The target is an ACT domain-containing protein from Cryobacterium arcticum.

Target sequence: MSGAFRDLSVLLADRPGSLAEFGRILGGAGVSLEGGGVFTHEGVAIAHFLVDHAERGRAALEAHGIGPVTISDVVTLRLDQDLPGQLGAFSQTVADAGISIRVQYSDHDHRLVLVVDPDRQAECLRIAAEWDAAREARHA

Starting nanobody, numbered sequentially like the target: QVQLVESGGGLVQAGGSLRLSCAASGSISNAIVIGWYRQAPGKQRELVAAIMKYGSKLYADSVKGRFTLSRDNAKNTVYLQMNSLKPEDTAVYYCNVLGDGSYWGQGTQVTVSS

In silico complex, binder last:
């Protein structure tokens, strides 16, 4: 599933209309936003969004002078919605492997979405897969 | 805690160039955003340029095409190359690093004479 959706990130000016312009450009290019968010700091808006056509999204944004845009692979997994503390428990397994979570949000399909450093992606995928397998076994 | 020291300011004639440096006391490789800001007398501090961890940049409209932001993570230093300087670029220039907190330098004066 990570190959279908990727994280698209870019700096936007922190002023009225910047997110609307961002969304209009991606929408005009047929790019769907499936999760993410914006964090502001000292006049910049730091945008991270899960998208279905990341290269097309990047091309559209850059053609409108927004960018450079960064595209990152993601790691996704599901938490048991009825068990408290699952984000903490999963995050601890990632921490025990020495992996920093750089970005975390949820998608529109009830998955956690993570961005980690590229050289740690494969290991983080294995941790998430083991978590999902254990979760699946609990529901069997 | 990170300390930041700006340098490279000075007096320059219009059309000239300056290169500002912001030296950090610690690693900036994992900083979320690093930015240059400026404040002219009697005005609010304004964003000039910013860079995020994996290279996305933002420039104020007033400086696009004239200023270039770059960073050297090995030297824990951020640069602002300022070309085609105008009198309206006269200000104190500050750097800001957002990492485990938000840190500001003390500023460096840039004066552009007509």

Every structure and binding outcome here is predicted by computation, and none has been measured.

The first variant pairs S56N in the binder's CDR2 with S102R in CDR3, and predicted binding is far weaker. In the starting design, S56 hydrogen-bonds to the backbone of target L11 and P68, while S102 only grazes target H41. The edited nanobody has no reliable placement on the target, so there are no new contacts to read. Asparagine may be too long to reproduce serine's backbone bonds, but either edit could be responsible. The starting design remains the current lead.

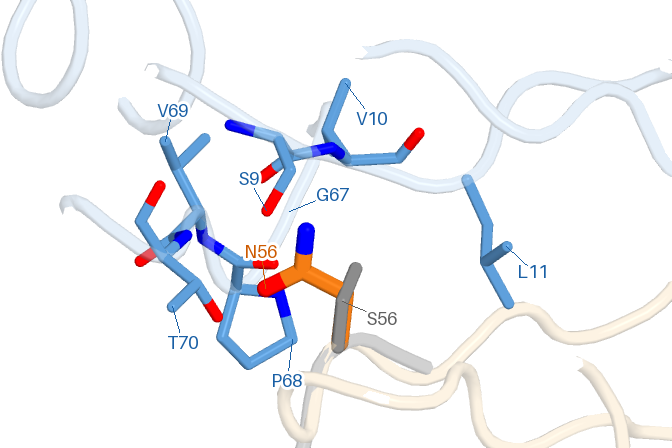
S56N laid onto the earlier design's pose near target L11, P68 and T70, with the old side chain in gray, the new one in orange and target residues in blue. The close-ups each come from a single predicted structure, whose polar contacts are dashed; the text counts only contacts that most of the models share.

S102Y on its own makes predicted binding much weaker. The serine's light touch on target H41 gives way to a complex that cannot be modelled with confidence. So small a contact does not explain so large a loss, and one possibility is that serine matters to the shape of CDR3.

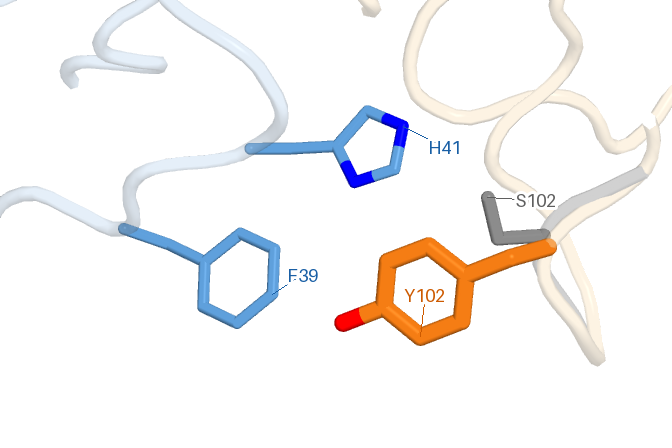
S102Y laid onto the earlier design's pose, beside target F39 and H41.

With K53R in CDR2 and L98F in CDR3, predicted binding is stronger. Binder K53 forms a salt bridge with target D117 while sitting near the like charge of target R102. Arginine has the same positive neighbour but now packs against it, and the salt bridge is no longer a clear contact. At binder position 98, both leucine and phenylalanine rest against target H41. Elsewhere, binder S56 gains packing with target V10, and binder Y54 loses its hydrogen bond to D117.

The flat ends of two arginines can stack despite their charges, and an aromatic ring can suit a histidine, so either edit could supply the gain. Both are carried into the current lead.

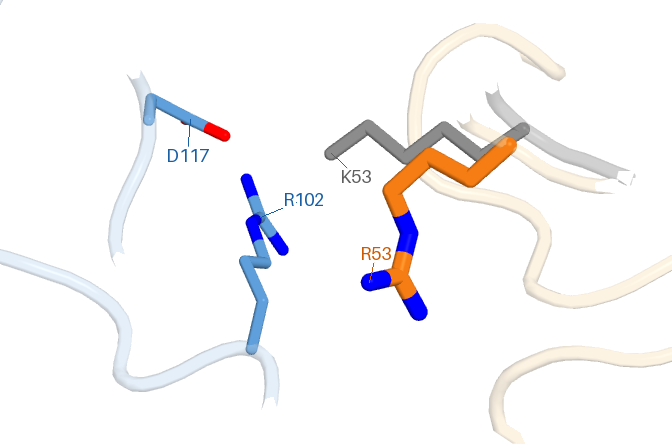
K53R with target R102 and D117.

Combining G55L in CDR2 with N96L in CDR3 leaves predicted binding far weaker than the current lead's. G55 lies at the fringe of target T70, and leucine there only brushes T70 and P68. N96 hydrogen-bonds to target H41, whereas L96 lies against target E42, and binder S102 picks up a hydrogen bond to H41. Trading a polar bond for a greasy group beside a glutamate could be costly. So could replacing a glycine that may help CDR2 turn, and this variant cannot separate the two.

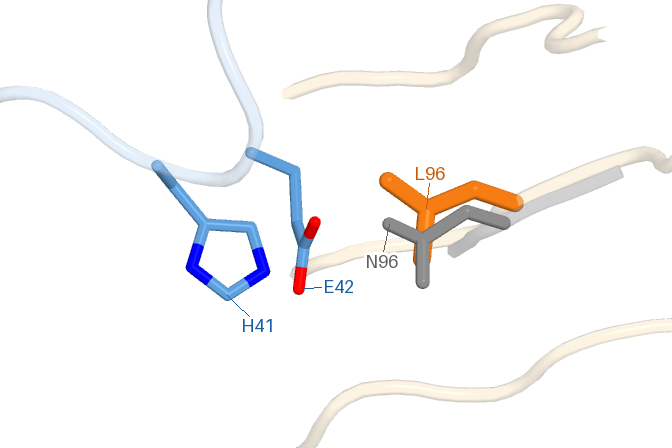
N96L with target H41 and E42.

Next is S56Y alone, which sharply weakens predicted binding. In the current lead, this serine packs against target V10 and hydrogen-bonds to the backbone of L11 and P68. With tyrosine, no trustworthy binding arrangement emerges. Both residues carry a hydroxyl, but tyrosine holds it at the far end of a large ring, which probably cannot fit so close to the target's main chain.

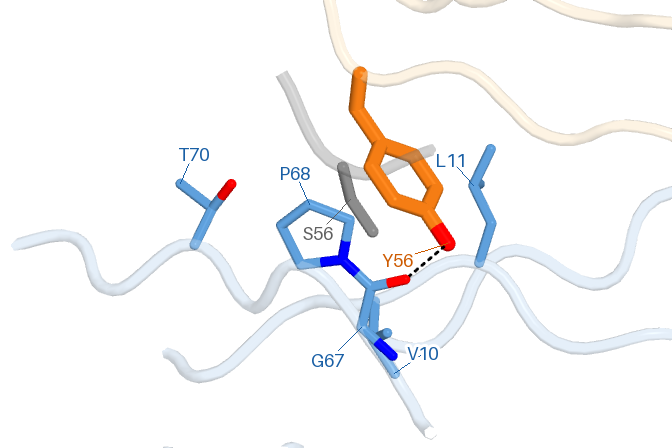
S56Y with target V10, L11, P68 and T70.

The CDR2 edit M52L gives weaker predicted binding. Methionine in the current lead lies across the target strand residues S9, V10, L11 and H48. Leucine keeps L11 and adds I46, but gives up S9, V10 and H48. The swap looks conservative, yet a side chain that branches earlier seems less able to reach across this part of the sheet.

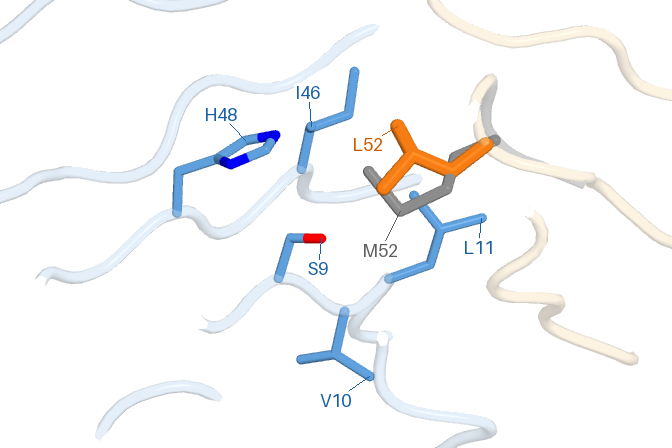
M52L with target S9, V10, L11, I46 and H48.

When I51L in CDR2 is combined with S102Y, predicted binding is far weaker. Binder I51 and S102 make only glancing contact with target L11 and H41, respectively, and the variant cannot be placed with any certainty. S102Y has the same effect by itself in the starting design, which makes it the likelier cause and leaves the effect of I51L unknown.

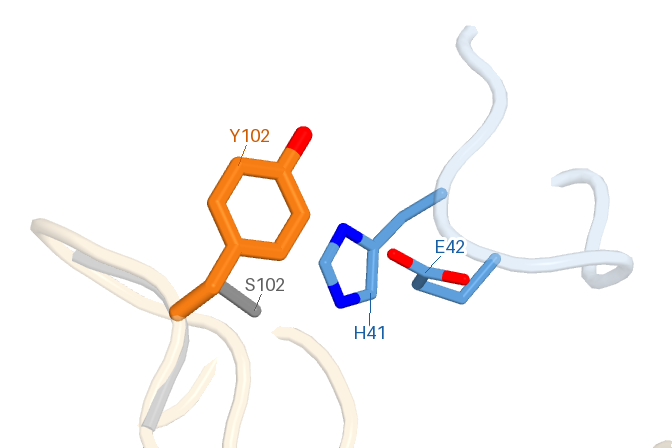
S102Y laid onto the earlier design's pose, beside target H41 and E42.

I51F, as a single edit, weakens predicted binding. Isoleucine and phenylalanine both just skim target L11, so the contacts offer no explanation. This position usually faces into a nanobody's core, and a larger ring there may shift the CDR2 residues that do meet the target.

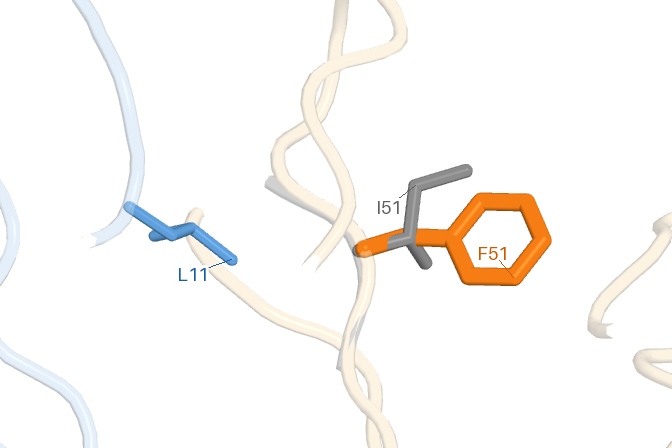
I51F beside target L11.

With R53F, predicted binding is essentially unchanged. Phenylalanine packs against target R102 as arginine does, without bringing a positive charge alongside it. Removing that repulsion might be expected to help, so the result suggests that packing matters more than charge here, or that gains and losses cancel. The current lead keeps R53.

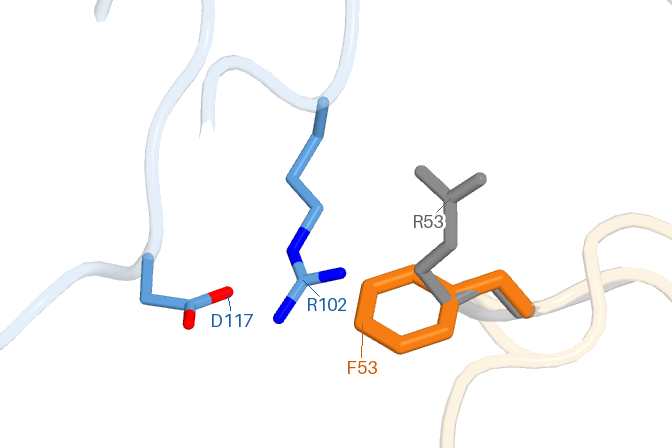
R53F with target R102 and D117.

A variant carrying L58M in CDR2 and S102L in CDR3 has much weaker predicted binding. L58 sits on a hydrophobic patch made of target L11, L12 and V44, and S102 is at the edge of target H41. After the edits, the model finds no convincing way to seat the binder. Flexible methionine may fit the patch less well, but position 102 is already sensitive to a single edit, so L58M cannot be judged from this pair.

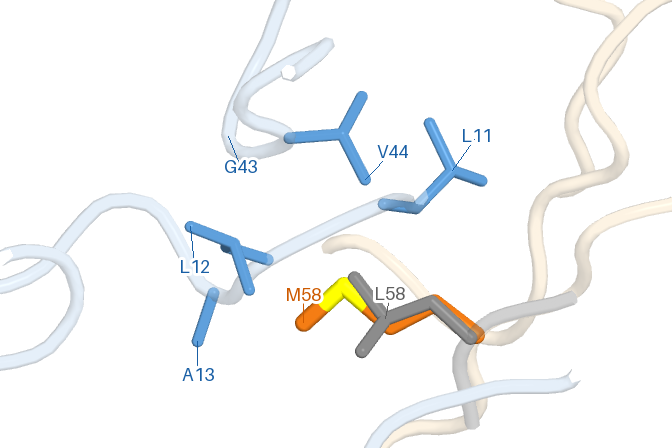
L58M with target L11, L12 and V44.

S102G removes the side chain altogether, and predicted binding is far weaker. The faint contact with target H41 is again replaced by an unreliable complex. Since both glycine and tyrosine do this by themselves, crowding cannot be the whole explanation. A more consistent inference is that serine supports a CDR3 conformation that presents binder N96 and F98 to H41.

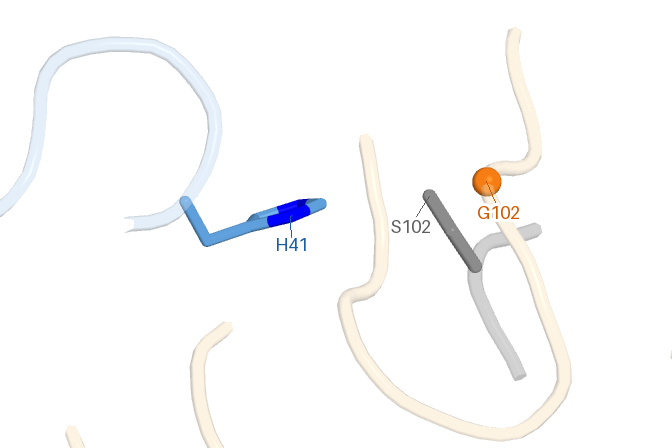
S102G beside target H41.

Y54F in CDR2 strengthens predicted binding. The tyrosine packs against target T70 and hydrogen-bonds to it through the binder's backbone. Phenylalanine keeps both interactions and adds packing with target H48, V103 and V115. The tyrosine's hydrogen bond to target D117 is already absent by this stage, so dropping the hydroxyl probably costs little and lets the ring settle among the valines without burying a polar group. Y54F joins K53R and L98F in the current lead.

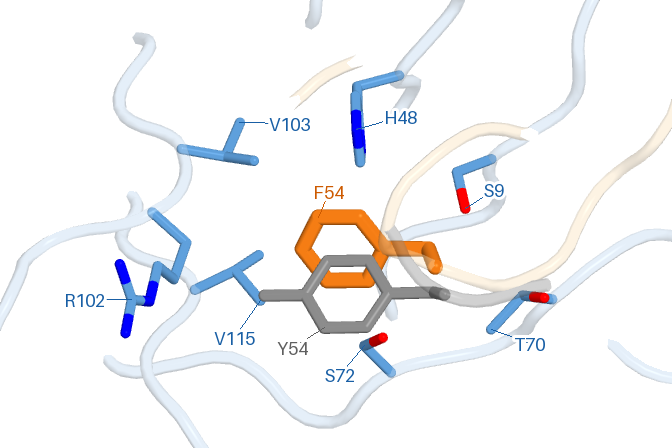
Y54F with target H48, T70, V103 and V115.

After A50D, at the start of CDR2, predicted binding is far weaker. Alanine sits just within reach of target L11 and V44, and the aspartate variant has no dependable position on the target. A carboxylate pushed between these hydrophobic side chains would probably lose its water without finding a partner to compensate.

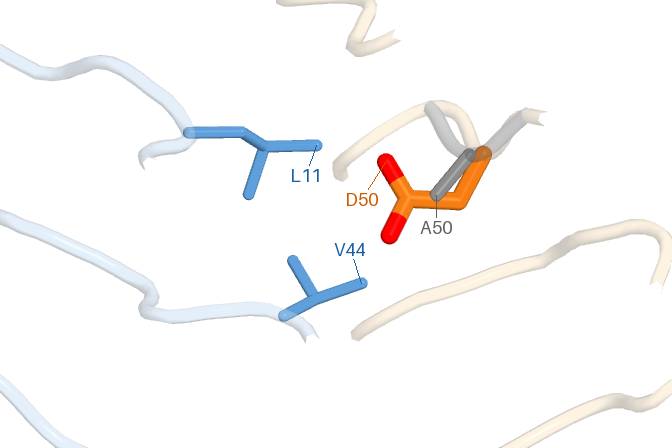
A50D laid onto the earlier design's pose, near target L11 and V44.

M52E yields stronger predicted binding. Where methionine packs against target S9, V10, L11 and H48, glutamate hydrogen-bonds to S9 and H48 while packing against L11 and I46. Its neighbours adjust too. Binder A50 now packs against target V44, and binder S56 bonds to the side chain and backbone of target S9, giving up its V10 packing and its bond to the L11 backbone. Binder R53 is left without a salt bridge to target D117.

Glutamate appears to offer the reach that leucine lacks, with a tip suited to the polar residues it meets. That may also be why a negative charge is accepted here but not at position 50. M52E is carried into the current lead.

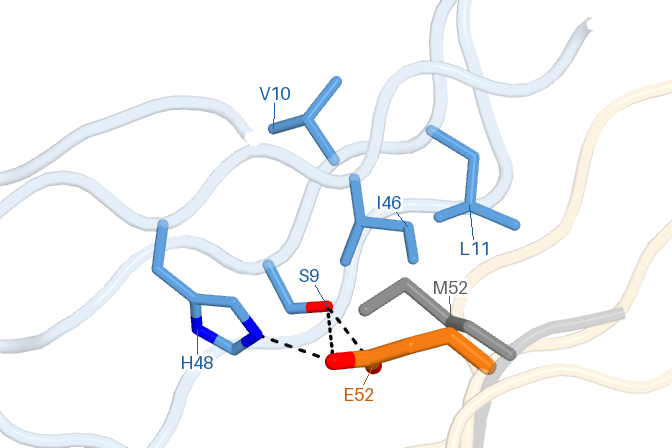
M52E with target S9, V10, L11, I46 and H48.

E52F together with S56T makes predicted binding much weaker. In the current lead, E52 bonds to target S9 and H48, and S56 is closely hydrogen-bonded to target S9 and T70. No credible complex is found for the variant. Phenylalanine cannot replace glutamate's hydrogen bonds, and threonine's extra methyl may crowd a tight site, though the share belonging to each edit is unknown.

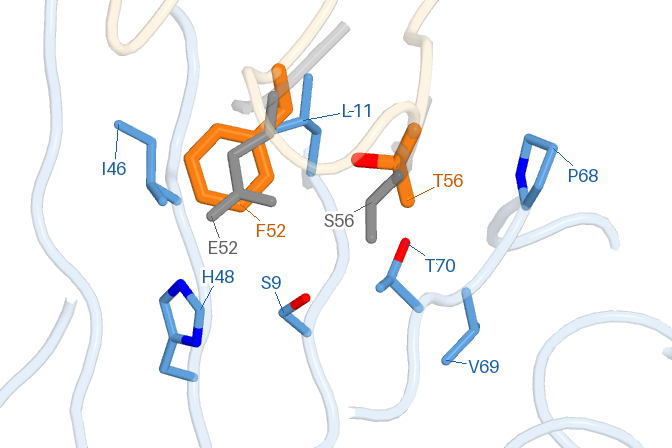
S56T and E52F with target S9, L11, I46, H48 and T70.

The best design overall carries M52E, K53R, Y54F and L98F. Its interface is modelled with confidence, and its predicted binding is far stronger than that of the starting nanobody.

Final sequence: QVQLVESGGGLVQAGGSLRLSCAASGSISNAIVIGWYRQAPGKQRELVAAIERFGSKLYADSVKGRFTLSRDNAKNTVYLQMNSLKPEDTAVYYCNVFGDGSYWGQGTQVTVSS

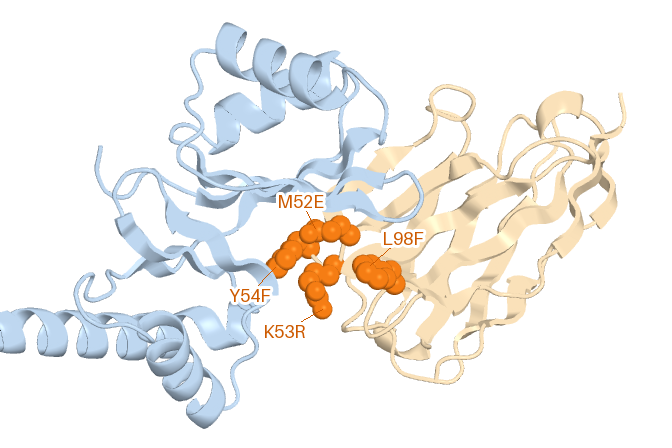
The whole final complex, with the target in pale blue, the binder in pale orange and the side chains that differ from the start as orange spheres.

The predictions favor a binder whose CDR2 matches the mixed polar and hydrophobic surface of the target's strands. The clearest preferences are glutamate at binder position 52, reaching target S9 and H48, and phenylalanine at 54, against target H48, T70, V103 and V115. Position 56 is best left as a small serine that can bond to the target backbone, while 53 accepts either arginine or phenylalanine against target R102. Binder L47, A50 and L58 cover target V44, with L58 extending onto L11 and L12.

Around target H41, the favored design uses a hydrogen bond from binder N96 and packing from F98, although neither is tested alone. Framework residues Y37, R45 and W104 meet target E42 through a hydrogen bond, a salt bridge and packing, respectively.

The predictions argue against aspartate at binder position 50, phenylalanine at 51, leucine at 52 and a bulky residue at 56. They also favor keeping serine at 102, where both a larger and a smaller residue greatly weaken predicted binding even though the serine hardly meets the target.